Biochemist: The target is a stress responsive alpha/beta barrel protein from Lachnospiraceae.

Its sequence is: MVKHIVLWKFQEQLDPQQRKEAGEKMREILEPLKEVIPGVISLRIETDSLDGSNRDVMLFGEYESEEALNNYAVHPAHVEAGKYVRSVTCERACFDYQVREG

The starting minibinder is: SREEVLREIAKLRSMASNAEGALKEALKEGPDSPEALIIASIMLKKTSSLKRFLEEKYKEGEISEEEYEKAREFLNGLMRFYRSIFENQ

Predicted complex (target, then binder):
Amino acid sequence: MVKHIVLWKFQEQLDPQQRKEAGEKMREILEPLKEVIPGVISLRIETDSLDGSNRDVMLFGEYESEEALNNYAVHPAHVEAGKYVRSVTCERACFDYQVREG
Amino acid sequence: SREEVLREIAKLRSMASNAEGALKEALKEGPDSPEALIIASIMLKKTSSLKRFLEEKYKEGEISEEEYEKAREFLNGLMRFYRSIFENQ
């Protein structure tokens, strides 16, 4: 099992209401992808960051394998969702890892 | 086995088709698009890994010379293409 963590900031020009709406739309567009893209175990968007956070929104994904994660990255449904995400976010950071046994 | 090689090639062909679409979309942001570089990195890593697997199975006698050369040409073409994405920096 492989895990995929993505962190973003919202773009500077978005006011607080626009940021709330953007987070909600990211959830609506991204979380259902687990039903469309083979090998995706779970997808979760988190938007209500605590004050110590230096990012505004997180995607946490779980995939059957590294192959499943790579297929997700290029899948047309994910690519389409990415258009919206890029329009409201910046400063993307990503961390992918293999789950350790034990 | 020969069937493992053919299966992996078919999976890569499908992935390459999706990657081409993803890359065209990412490049609308410019030649140094972070997403385009990520896609190219994924494809180079996968293609390189499969090329090593293909070489191994050919040396073990599990695929014909004709199958090997055809697959090798395909994989080399993919590597050249995705490598060029980094050269546009």

Structural biologist: Every structure and effect on binding here is a computed prediction, presumably reasonable but unmeasured.

Biochemist: What do E25D and A26V, in the binder's first helix, do?

Structural biologist: The pair is predicted to be deleterious. Binder Glu25 lies against target Val79 and Lys83, forming a salt bridge with the lysine, while binder Ala26 has no lasting contact. The mutant cannot be placed reliably, perhaps because aspartate has less reach. The starting design remains the running best.

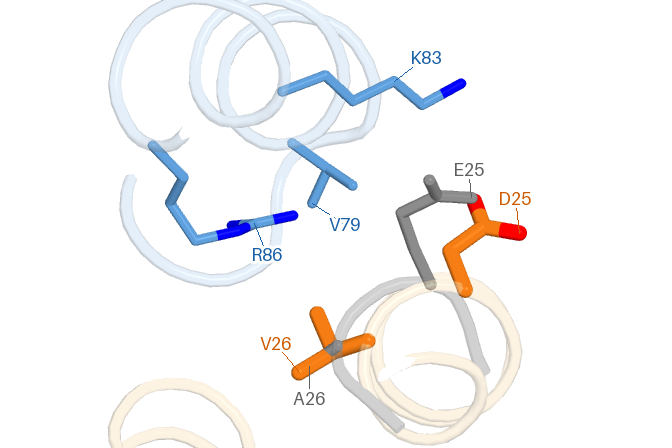
E25D and A26V on the earlier pose, with old side chains gray, new ones orange, and target Val79, Lys83 and Arg86 blue. In every panel, a dashed line is a polar contact in that particular model; a bond that most other predictions lack is treated as absent in the text.

Biochemist: How about E25S with E87L, in the third helix?

Structural biologist: This design is predicted to bind more weakly, and its placement is uncertain. Serine cannot keep the salt bridge to target Lys83. Binder Glu87 has no regular partner, so position 25 is the likelier cause.

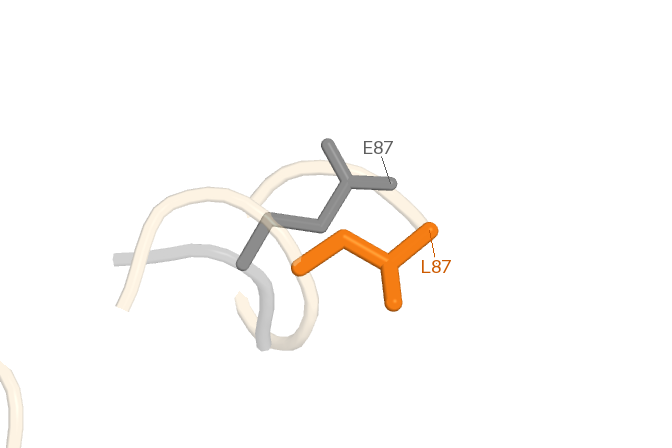
E87L on the earlier pose, with no target residue close enough to draw.

Biochemist: And I38D with K45R, in the second helix?

Structural biologist: They are expected to reduce affinity. Binder Ile38 grazes target Arg92, and binder Lys45 pairs with target Glu66. Both new charges look complementary on paper, yet no dependable binding arrangement emerges to explain the loss.

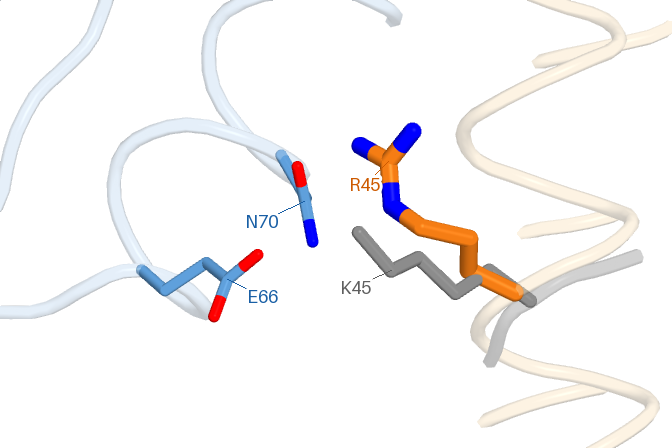
K45R beside target Glu66 and Asn70.

Biochemist: What if K46E accompanies E87L?

Structural biologist: That is computed to be unfavorable, with no convincing pose. Binder Lys46, in the second helix, just reaches target Glu67, so a glutamate there might be repelled. An indirect effect of E87L cannot be excluded.

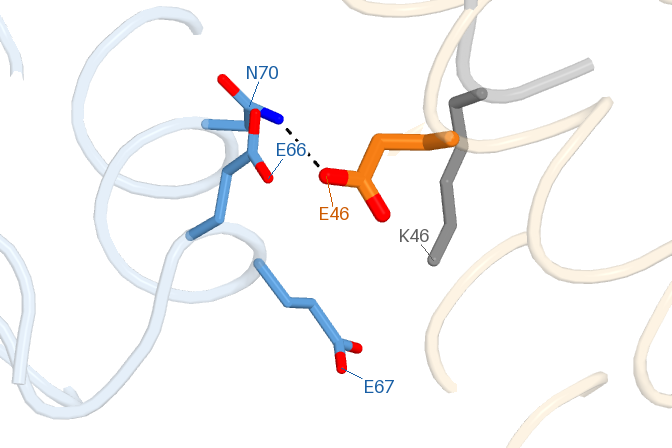
K46E near target Glu66, Glu67 and Asn70.

Biochemist: What comes of I38H with K46Y?

Structural biologist: They are predicted to destabilize the complex. Rings replace two side chains that only brush target Arg92 and Glu67, and the binder's position becomes uncertain. These margins may accommodate rigid groups poorly.

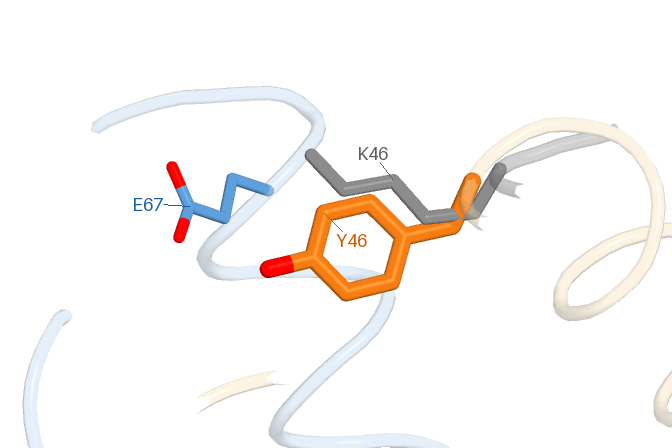
K46Y beside target Glu67.

Biochemist: How does E25S fare alongside L37Q?

Structural biologist: The combination is predicted to be deleterious. Binder Leu37, in the second helix, has no consistent target contact, while serine again gives up the charge facing target Lys83. No reliable pose results, and either mutation could contribute.

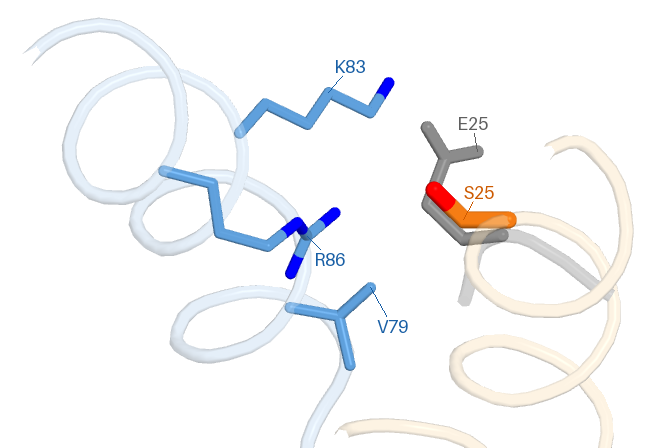
E25S on the earlier pose, with target Val79, Lys83 and Arg86.

Biochemist: What about K46S alone?

Structural biologist: It is predicted to be beneficial and becomes the running best. Binder Ser46 loses the lysine's glancing contact with target Glu67 and makes no lasting replacement, so contacts don't explain the gain. A small side chain may simply suit this edge.

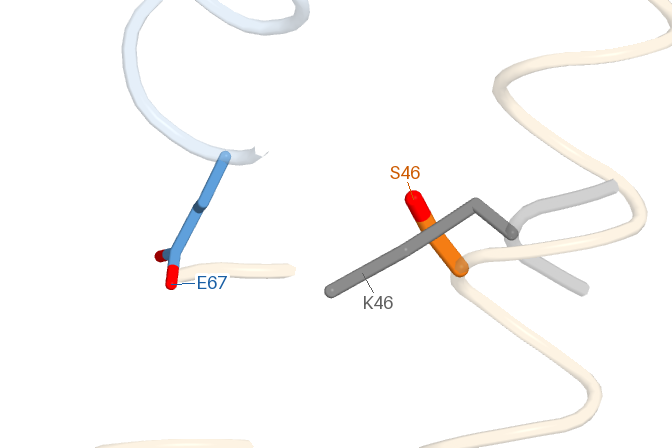
K46S with target Glu67.

Biochemist: With Ser46 carried forward, what do A19L and P34E do?

Structural biologist: They are expected to reduce affinity. Binder Ala19, in the first helix, rests against target Val74, whereas Leu19 loses that contact as the binder adopts another pose. Leucine may be too large. Binder position 34, in the second helix, has no steady partner before or after.

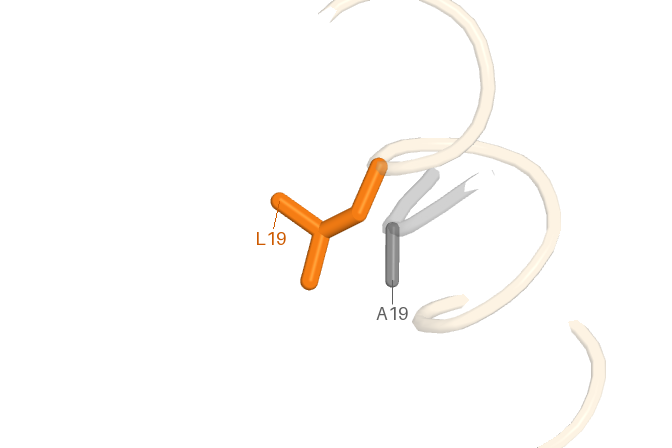
A19L with the old binder overlaid on the new pose and no target residue nearby.

Biochemist: And M15F with E35K?

Structural biologist: That design is computed to be unfavorable. Binder Met15 packs against target Asn70, and binder Glu35 forms a salt bridge with target Arg86. The mutant sits differently, with neither new residue engaged. Lysine plausibly repels the arginine, and phenylalanine may fit less readily than flexible methionine.

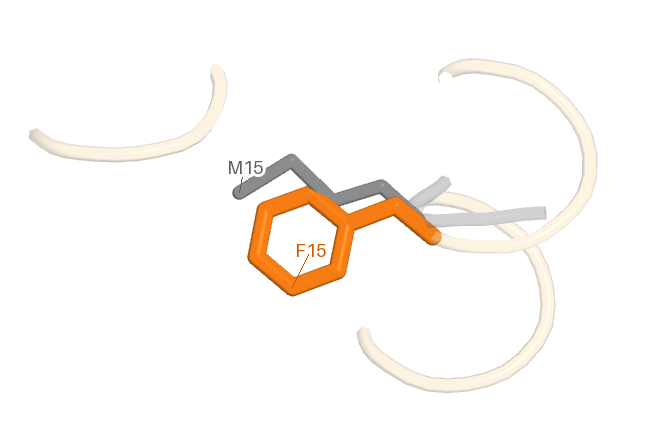
M15F with the old binder overlaid on the new pose and no target residue within drawing range.

Biochemist: What happens with S17K and A22G, both in the first helix?

Structural biologist: They are predicted to stabilize the complex, and both join the running best. Binder position 17 has no stable contact either way. Binder Ala22 leaned on target Val74; Gly22 skims target Val74, His75, Pro76 and Val79 as the pose shifts. Binder Asn18 trades its packing against target Val74 and Pro76 for a hydrogen bond to target Asn71.

Removing a methyl group may let the helix settle, though neither mutation is tested alone. The shift also brings like charges together: binder Glu8 near target Glu67, and binder Glu25 near target Glu80.

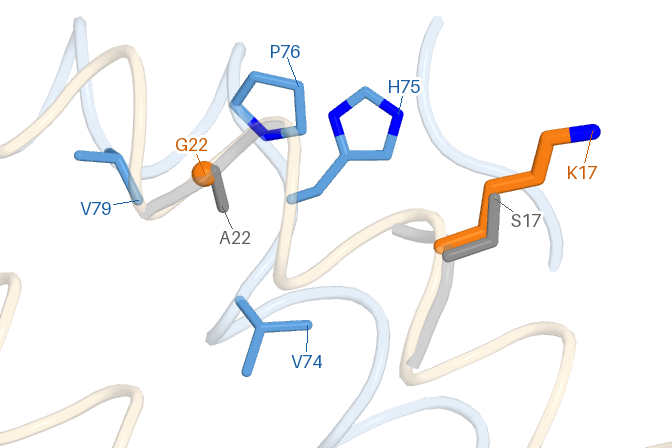
A22G and S17K with the old binder overlaid on the new pose, showing target Val74, His75, Pro76 and Val79.

Biochemist: From there, how do K28M and I39Y fare?

Structural biologist: The design is predicted to bind far more weakly and has no trustworthy placement. Binder Lys28, in a loop, only grazes target Lys83, but binder Ile39, in the second helix, sits against target Val74. Tyrosine may overcrowd that hydrophobic contact.

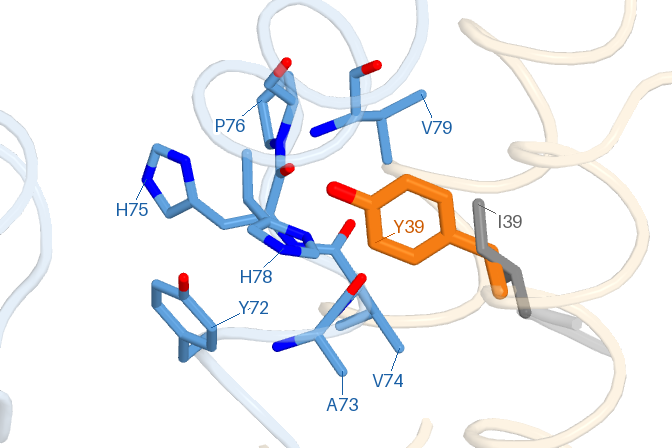
I39Y on the earlier pose, with target residues including Ala73, Val74, His75 and Val79.

Biochemist: What about A19V with E25Y?

Structural biologist: They are computed to be strongly unfavorable. Binder Ala19 touched target Val74, while binder Glu25 lay across target Pro76, Val79 and Glu80, holding target Lys83 through a salt bridge and a backbone hydrogen bond. The pose changes and neither replacement keeps a contact, suggesting excess bulk at one or both sites.

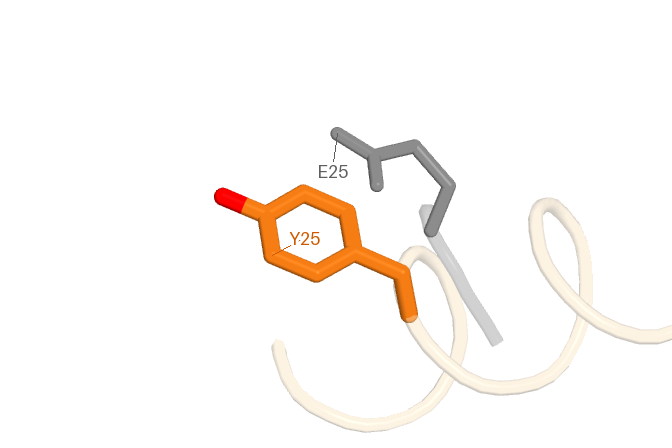
E25Y with the old binder overlaid on the new pose and no target residue close by.

Biochemist: And G21E with E25V?

Structural biologist: These are expected to enhance affinity greatly, giving a new running best. In the first helix, binder Glu21 packs against target Pro76, which glycine hardly reached. Binder Val25 keeps the packing against target Pro76, Val79 and Glu80 and the backbone hydrogen bond to target Lys83. It loses the salt bridge, but also the negative charge beside target Glu80. Added packing and relieved repulsion could both help; their shares cannot be separated.

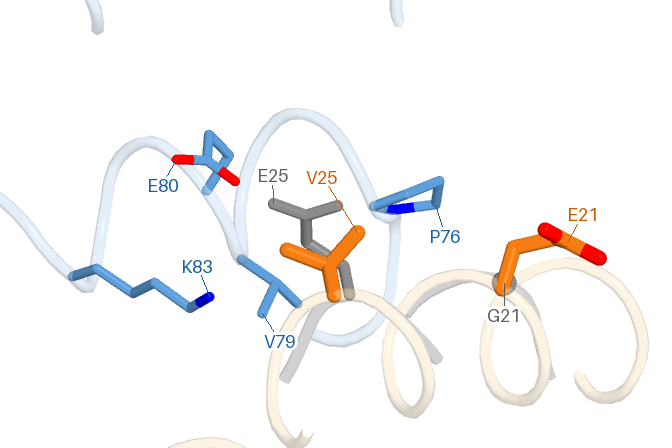
E25V and G21E with target Pro76, Val79, Glu80 and Lys83.

Biochemist: What does A19L do by itself on that background?

Structural biologist: It is predicted to be highly deleterious. Binder Ala19 nestles against target Val74, and with leucine no credible pose remains. Here the mutation is isolated, supporting the inference that this spot has room only for a small side chain, as the earlier leucine and valine designs suggest.

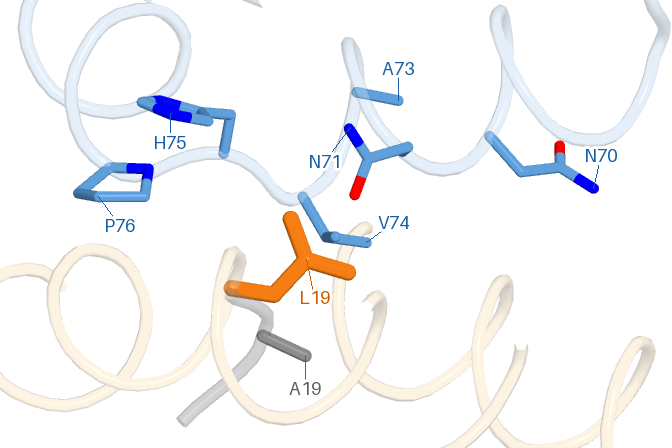
A19L on the earlier pose, with target residues including Asn70, Asn71 and Val74.

Biochemist: How about N18Y with E21Y?

Structural biologist: The pair is predicted to destabilize the complex severely, leaving its arrangement unresolved. Binder Asn18 hydrogen-bonds to target Asn71 and lies against target His75, while binder Glu21 covers target Pro76. Tyrosine probably cannot reproduce asparagine's short polar link, and two large rings may crowd the helix face.

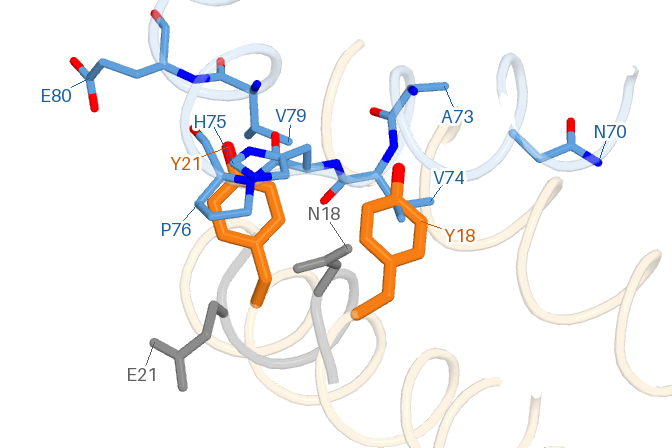
N18Y and E21Y on the earlier pose, with target residues including Val74, His75 and Pro76.

Biochemist: What follows from M15N and G22Y?

Structural biologist: They are expected to reduce affinity sharply. Binder Met15 met target Asn70, and binder Gly22 lightly touched target Val74, Pro76 and Val79. The binder now docks differently, with neither replacement holding a contact. Tyrosine may prevent the close approach glycine allows, and asparagine offers less nonpolar surface than methionine.

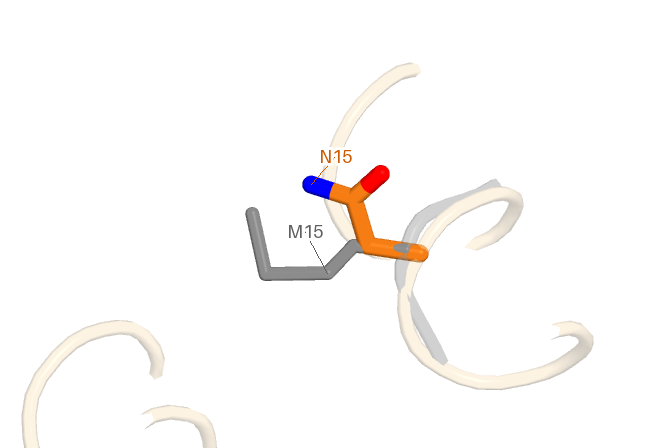
M15N with the old binder overlaid on the new pose and no target residue near enough to show.

Biochemist: And R13Y with V25N?

Structural biologist: That design is predicted to bind much more weakly. Binder position 13, in the first helix, has no persistent contact in either form. Binder Asn25 keeps most of valine's contacts and adds hydrogen bonds to target Glu80 and Lys83, but loses target Pro76. Binder Glu29 also gains packing against target Lys83 and a salt bridge to target Arg86. The new polar links may not repay the lost packing and the cost of shedding water, though R13Y could also contribute.

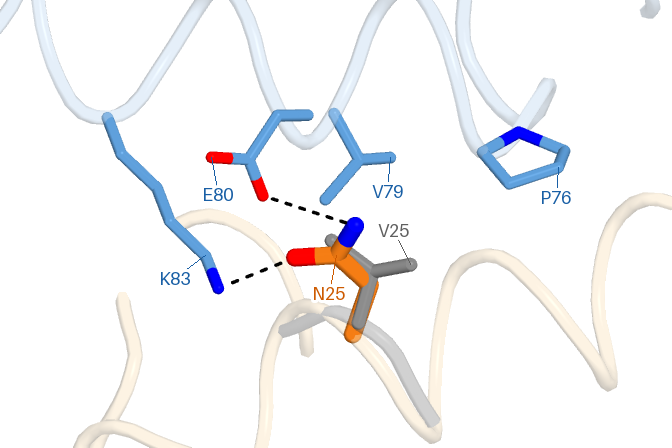
V25N with target Pro76, Val79, Glu80 and Lys83.

Biochemist: Which design is best overall?

Structural biologist: The one carrying S17K, G21E, A22G, E25V and K46S. It is predicted to bind far more tightly than the start, with a confidently modelled interface.

Its sequence is: SREEVLREIAKLRSMAKNAEEGLKVALKEGPDSPEALIIASIMLKSTSSLKRFLEEKYKEGEISEEEYEKAREFLNGLMRFYRSIFENQ

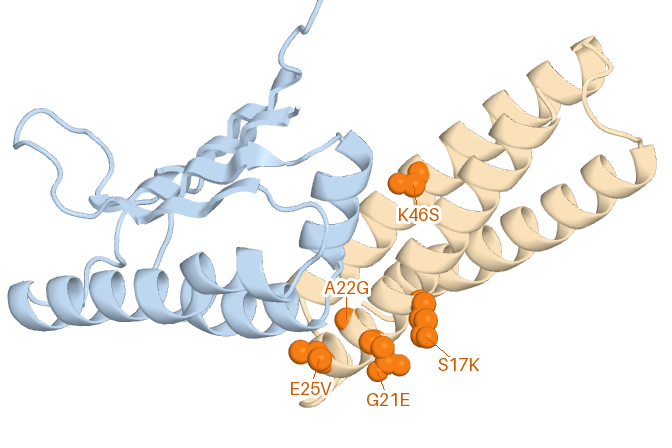
The final complex, with the target pale blue, the binder pale orange and side chains that differ from the start as orange spheres.

Biochemist: So what does this target want from a binder?

Structural biologist: The predictions favor two helices fitted closely around target Val74, Pro76 and Val79. On the binder, that means small Ala19 and Gly22, compact hydrophobic Val25, Glu21 reaching the proline, and aliphatic Ile39 and Ile42. Binder Met15 covers target Asn70, and binder Asn18 supplies a short hydrogen-bonding side chain for target Asn71. Around them, binder Lys11, Glu29 and Glu35 pair with target Glu67, Lys83 and Arg86, respectively, and serine is preferred to lysine at binder position 46.

The clearest thing to avoid is bulk at binder position 19. Less directly, since those mutations come in pairs, the predictions disfavor aromatic rings along the contact face, charge reversal at binder position 35, and short polar side chains at binder position 25.